# Designing a minibinder for bacterial 3-oxoacyl-ACP synthase

The target is a bacterial 3-oxoacyl-ACP synthase.

Target sequence: MIDKKELKKFLIENETHTIENTEEKLLDFVKGTMLNRNDVIDQDDQSHHRQEERLRKQLDKQVHDHHHHLEEIEALNFNPSQVVEPGAVIKVNDNYMVIATADGNFTFEGKNFISISTKAPIYQCMMGKKKGDVCSFNNNDFKIEEIY

Starting binder: MSAEEEFQAIYDEFMAVAKEVLDRADSLTAEEAMELYERARELFQRLRSFMGEEFAEGWKIVGEYYQRVFKVVQEHLERAIKNKRRELGLEGN

Predicted starting complex, target first:
Amino acid sequence: MIDKKELKKFLIENETHTIENTEEKLLDFVKGTMLNRNDVIDQDDQSHHRQEERLRKQLDKQVHDHHHHLEEIEALNFNPSQVVEPGAVIKVNDNYMVIATADGNFTFEGKNFISISTKAPIYQCMMGKKKGDVCSFNNNDFKIEEIY
Amino acid sequence: MSAEEEFQAIYDEFMAVAKEVLDRADSLTAEEAMELYERARELFQRLRSFMGEEFAEGWKIVGEYYQRVFKVVQEHLERAIKNKRRELGLEGN
Repeated sequence: MIDKKELKKFLIENETHTIENTEEKLLDFVKGTMLNRNDVIDQDDQSHHRQEERLRKQLDKQVHDHHHHLEEIEALNFNPSQVVEPGAVIKVNDNYMVIATADGNFTFEGKNFISISTKAPIYQCMMGKKKGDVCSFNNNDFKIEEIY
Repeated sequence: MSAEEEFQAIYDEFMAVAKEVLDRADSLTAEEAMELYERARELFQRLRSFMGEEFAEGWKIVGEYYQRVFKVVQEHLERAIKNKRRELGLEGN
């Protein structure tokens, strides 16, 4: 049995924590690149600035993406489900999938979960299916053992 | 205090902090901006503990303002460091 109300709370708390950590990384990166920059100009200076700008933009995107993930989790219906749909939890091969955001692996209630989005190819295979159904993906068969 | 009353109180304080940052964006020092951001972050975290459909619109608005606050803070930090480097003769050389 999966406590889906507590699962939603856990996902919200995790994403909020991730936002905080990513924001701290971005501010530290900005501080480090601007305060500690060597002012002696050499022939690699333009390449280093381009690399720094790419890394900053990557962090900016991560902050934005995590805020978007938080909004998606908050909007999901986590009521019990009998069909693979957004907000459902699916047991496959002794592992658990929650249909939410592309946030990867975690442990909840002593069980291994992976969070996948509705855009993931595996979800596209499984959407609308029920307990006992099988979907084939990348030459592997995935049997839906339980839905919560 | 009911969960709705508690949420509203925290929401109102968050919005006051966020609006101060946004209204004073051009005049804040980096130190002032960081203090307000830390308070906004704390309130943002507390608001996320409220569960239920009745809080969803509030969460959306808070999220939008929090992201705007963070951008102002980031810009102020960048500007303050650039100004300090210029004062020390380190910028552009």

Every outcome here comes from scoring the interface of a predicted structure, so nothing is measured.

## 1. Arg48Asn

Swapping Arg48 on binder helix 2 for asparagine weakens the modelled interaction. The arginine lies against target Leu70 and forms a salt bridge with Glu74. Asparagine is short and neutral, probably unable to do either job, and the variant cannot be placed reliably on the target.

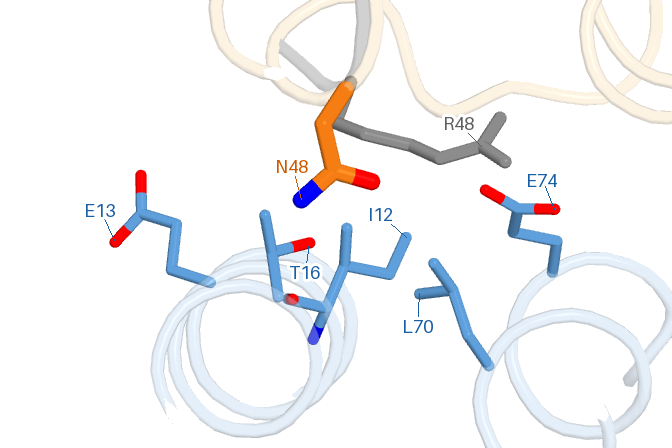
Arg48Asn is overlaid on the earlier pose, with the old side chain gray, the new one orange and target Ile12, Glu13, Thr16, Leu70 and Glu74 blue. Here and below, any dashes link polar atoms that lie close in one sampled model; the text goes by what most predictions agree on, which may be fewer bonds.

## 2. Arg48Met

Arg48Met scores below the starting design. Methionine restores much of the length but none of the charge, and the binding mode is again uncertain. Together, these trials suggest that a hydrocarbon stem is not enough here and that the positive tip matters.

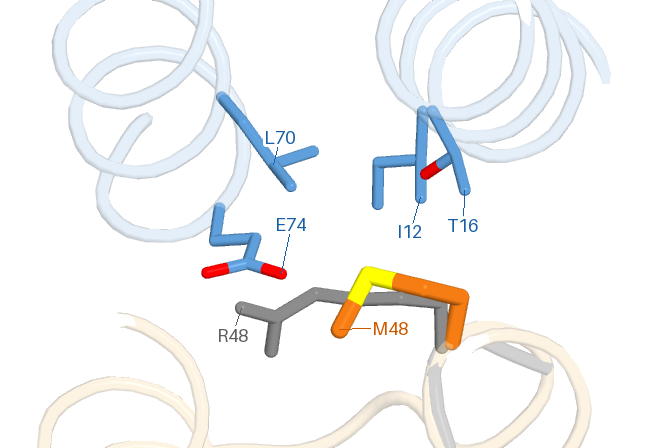
Arg48Met is superimposed on the earlier pose near target Ile12, Thr16, Leu70 and Glu74.

## 3. Arg85Tyr

On binder helix 3, Arg85Tyr ranks worse than the start. Arg85 hydrogen-bonds to the backbone of target Met34, although it sits near the like-charged target Arg37. Losing that bond may outweigh any relief from repulsion, but the variant gives no dependable arrangement in which to check this.

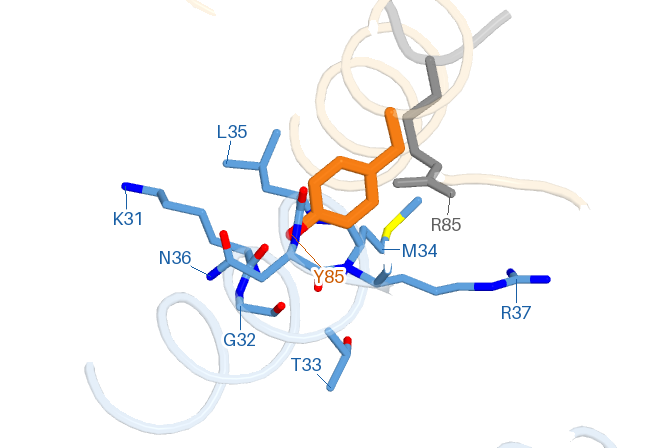
Arg85Tyr is laid over the earlier pose beside the target stretch from Lys31 to Arg37.

## 4. Phe44Tyr

With Phe44Tyr on helix 2, the modelled interaction gets weaker. The original ring only grazes target Thr16, His67 and Leu70. An added hydroxyl may be awkward to bury there, though the prediction leaves the new complex unresolved.

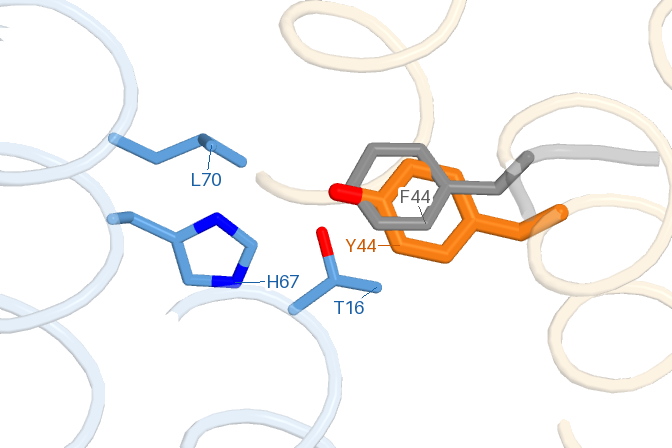
Phe44Tyr appears with target Thr16, His67 and Leu70.

## 5. Arg41Phe

The helix 2 swap Arg41Phe scores below the start. Arg41 rests against target Glu20 and pairs with Glu24. A nonpolar ring is presumably a poor match for this acidic patch, and no trustworthy pose emerges.

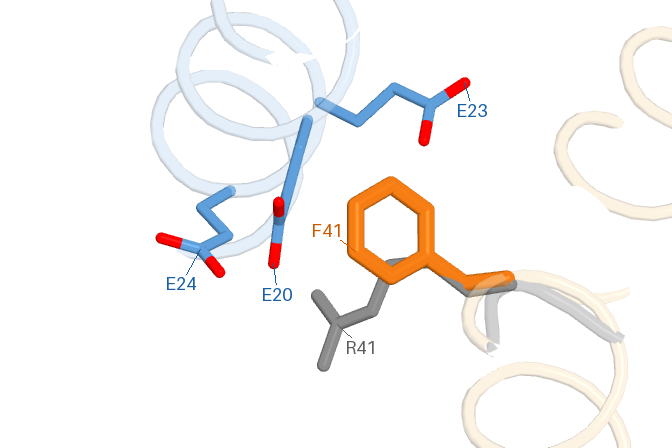
Arg41Phe is set on the earlier pose alongside target Glu20, Glu23 and Glu24.

## 6. Lys82His

Lys82His, on helix 3, ranks worse. The lysine merely brushes target Met34 and the variant's placement is uncertain, so the contacts do not explain the result.

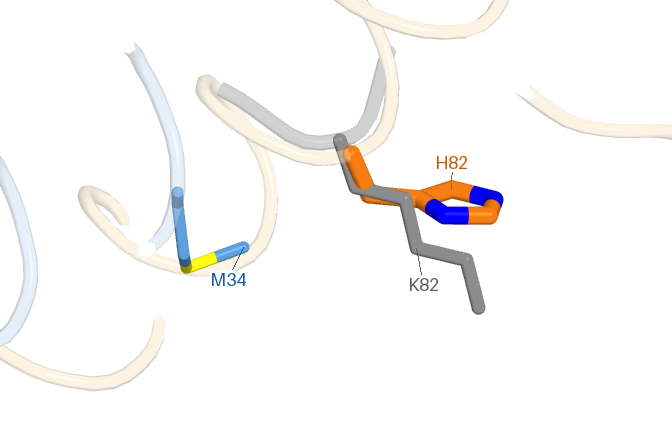
Lys82His is overlaid on the earlier pose next to target Met34.

## 7. Lys71His

The modelled interaction weakens with Lys71His on helix 3. Lys71 has no consistent target partner in the starting design, and the variant does not dock convincingly. Contacts offer no explanation, though histidine's lower helix propensity could contribute.

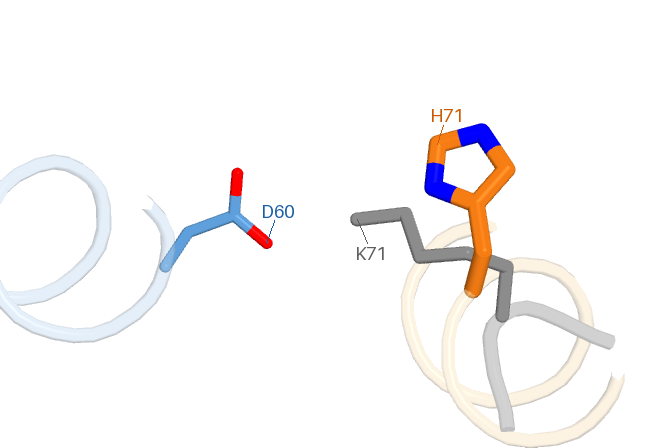
Lys71His is drawn with target Asp60.

## 8. Tyr37Arg

Tyr37Arg, on helix 2, scores below the start, which remains the current lead. The tyrosine hydrogen-bonds to target Glu23 and leans on Leu27. Arginine could in principle pair with the glutamate, yet no reliable complex is predicted. Complementary charge apparently cannot replace the ring's fit.

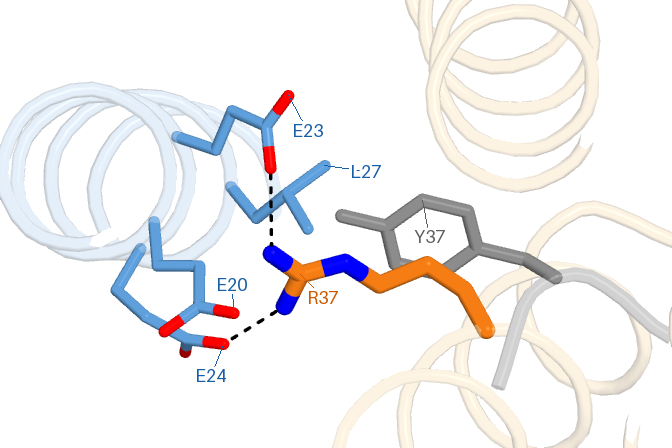
Tyr37Arg is shown among target Glu20, Glu23, Glu24 and Leu27.

## 9. Gln45Arg

With Gln45Arg on helix 2, the modelled interaction gets stronger. Glutamine's hydrogen bond to target Glu20 becomes a salt bridge. The likely benefit is that arginine keeps an existing partner while adding charge attraction. This variant becomes the current lead.

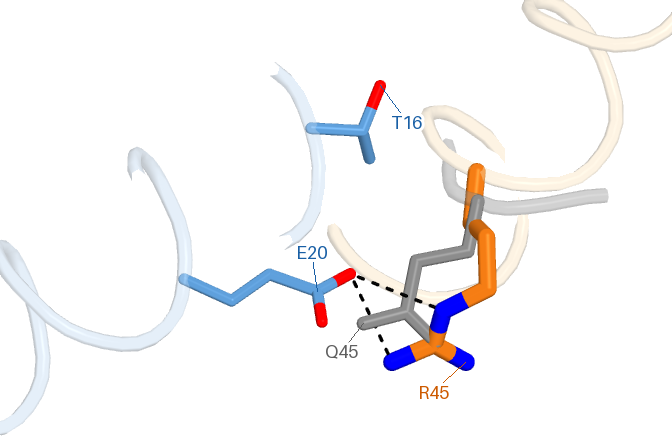
Gln45Arg appears beside target Thr16 and Glu20.

## 10. Lys71Arg

Lys71Arg ranks worse than the current lead. In that lead, unlike the start, Lys71 forms a salt bridge with target Asp60. Arginine keeps the bridge and adds a hydrogen bond to target His64, so the contacts do not account for the drop. An extra bond need not improve a design.

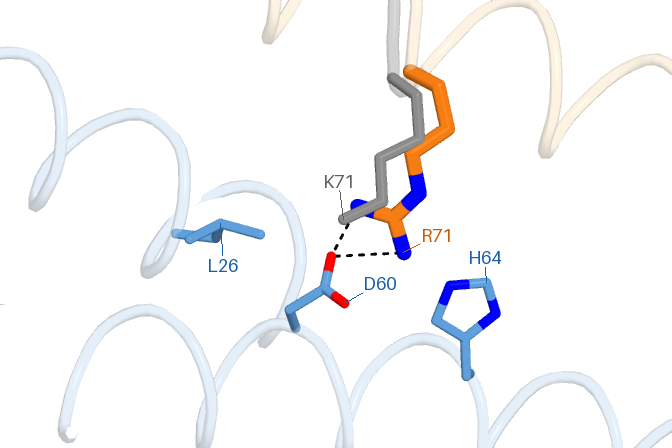
Lys71Arg is pictured with target Leu26, Asp60 and His64.

## 11. Leu77Asp and Asn93Leu

Leu77Asp on helix 3 and Asn93Leu at the binder's C-terminus together score below the current lead. Leu77 nestles against target Leu27, Val30 and Lys31, whereas aspartate only skims Leu27 and Lys31. Position 93 has no lasting target contact in either form. Lost hydrophobic packing is the likelier cause, but the trial does not separate the swaps.

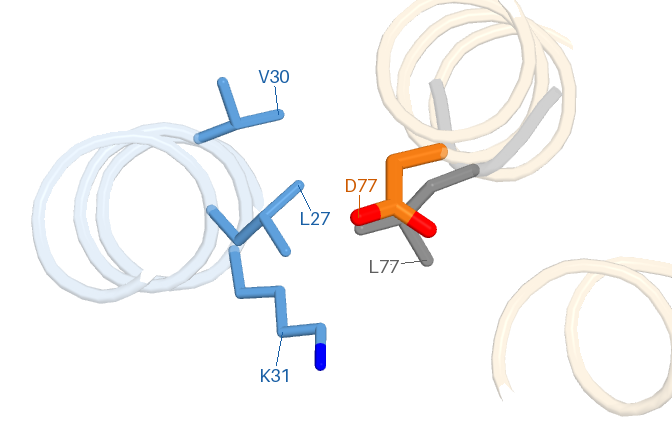
Leu77Asp is shown with target Leu27, Val30 and Lys31.

## 12. Trp59Lys and Asn83Arg

Combining Trp59Lys and Asn83Arg, both on helix 3, gives a design that ranks better. Trp59 lies against target Glu74, while the new lysine has no stable partner. Position 83 has none before or after.

The binder shifts, however. Its Arg48 trades a salt bridge with target Glu74 for one with Glu20, its Ile61 backbone hydrogen-bonds to target Glu74, and its Val62 meets target Leu70. Binder Arg41 and Met51 lose their packing against target Glu20 and Lys9, respectively. The gain may come from this rearrangement, and neither swap can be credited alone. Both are carried forward.

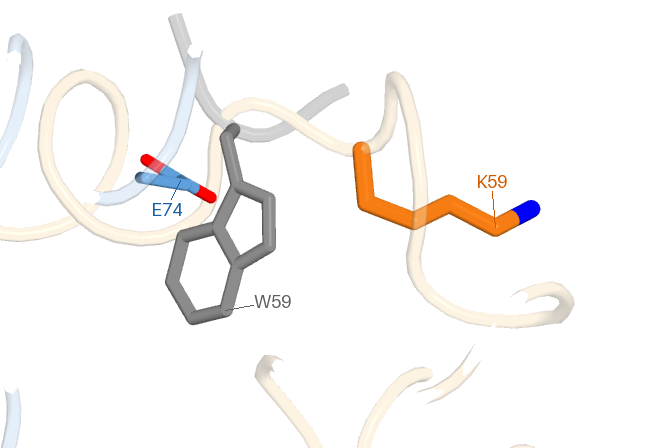
Trp59Lys is drawn beside target Glu74.

## 13. Phe44Met and Tyr66Arg

Phe44Met on helix 2 plus Tyr66Arg on helix 3 makes the modelled interaction far weaker. In the current lead, Phe44 contacts target Leu70, and Tyr66 sits against target Val63, His64 and His67. The variant has no credible docked position. Replacing both rings with flexible chains probably removes important packing, though each swap's share is unknown.

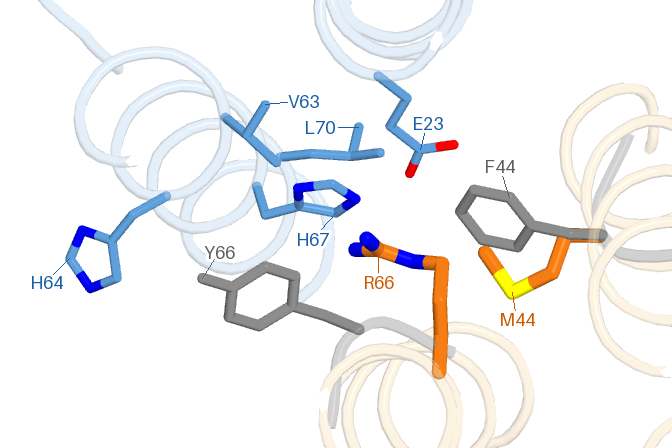
Phe44Met and Tyr66Arg are overlaid on the earlier pose with target Glu23, Val63, His64, His67 and Leu70.

## 14. Tyr37Phe

Tyr37Phe scores below the current lead. The ring still meets target Leu27, but the hydrogen bond to Glu23 disappears with the hydroxyl. Elsewhere, binder Leu77 gains contact with target Val30, and binder Ile61 loses its backbone bond to target Glu74. Taken with Tyr37Arg, this suggests that the position needs both ring and hydroxyl.

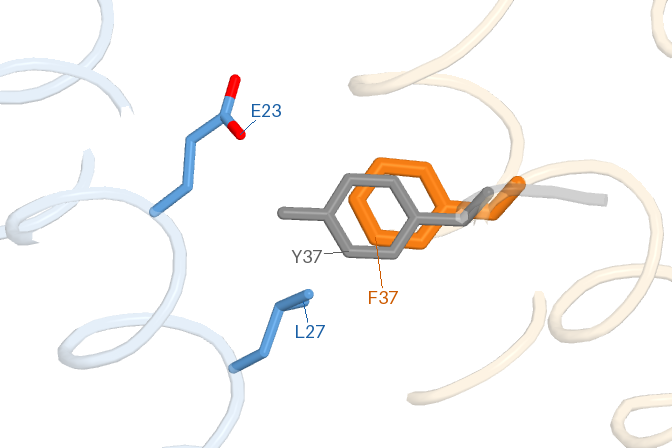
Tyr37Phe appears with target Glu23 and Leu27.

## 15. Lys84Glu

Lys84Glu, on helix 3, ranks far better than the current lead and is kept. Neither side chain holds a contact with the target, so direct interactions do not explain the gain.

The pose moves again, bringing binder Met34, Tyr37 and Arg41 into new packing against target Leu27, Glu23 and Glu20, respectively. Binder Arg48 leaves target Thr16 and Glu20, and binder Ile61 gives up its bond to target Glu74. One possibility is that glutamate eases repulsion within the binder's positive run of Lys82, Arg83, Arg85 and Arg86, steadying the helix.

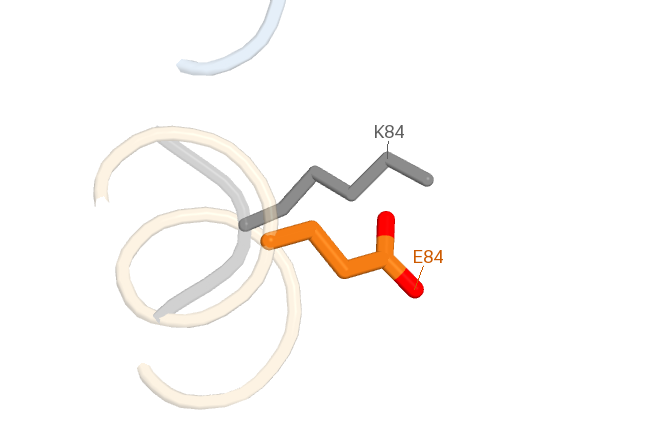
Lys84Glu is shown with the old binder laid onto the new pose and no target residue near enough to draw.

## What the predictions favor

The best design carries Gln45Arg, Trp59Lys, Asn83Arg and Lys84Glu. It ranks far better than the start, and its interface is predicted with confidence.

Final binder: MSAEEEFQAIYDEFMAVAKEVLDRADSLTAEEAMELYERARELFRRLRSFMGEEFAEGKKIVGEYYQRVFKVVQEHLERAIKRERRELGLEGN

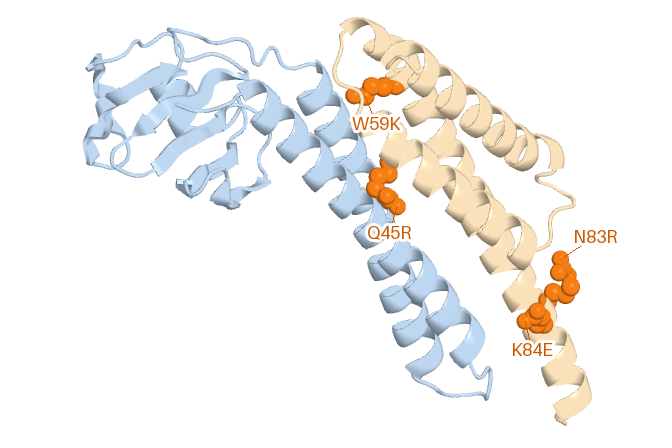
The final complex shows the target in pale blue, the binder in pale orange and the side chains changed from the start as orange spheres.

The predictions favor long, positive side chains facing the target's acidic residues. In the final model, binder Arg45 pairs with target Glu20, and binder Lys71 with target Asp60. Binder Arg48 returns to target Glu74, now joined by Lys59, while binder Arg41 lies along target Glu20.

They also favor aromatic rings at the center. Binder Tyr37 and Tyr66 combine packing with hydrogen bonds to target Glu23, and binder Phe44 and Phe70 supply nonpolar surface. The binder's hydrophobic Met34, Leu77 and Ile81 cover the target helix from Leu27 to Met34, although only Leu77 of these is varied here. Away from the interface, glutamate is preferred to lysine at binder position 84.

The models argue against removing the charge at binder positions 41, 48 or 85, replacing Tyr37, adding a hydroxyl to Phe44, or exchanging Lys71 or Lys82. With less certainty, because the swaps come in pairs, they also discourage an acid at position 77 and the loss of the rings at 44 and 66.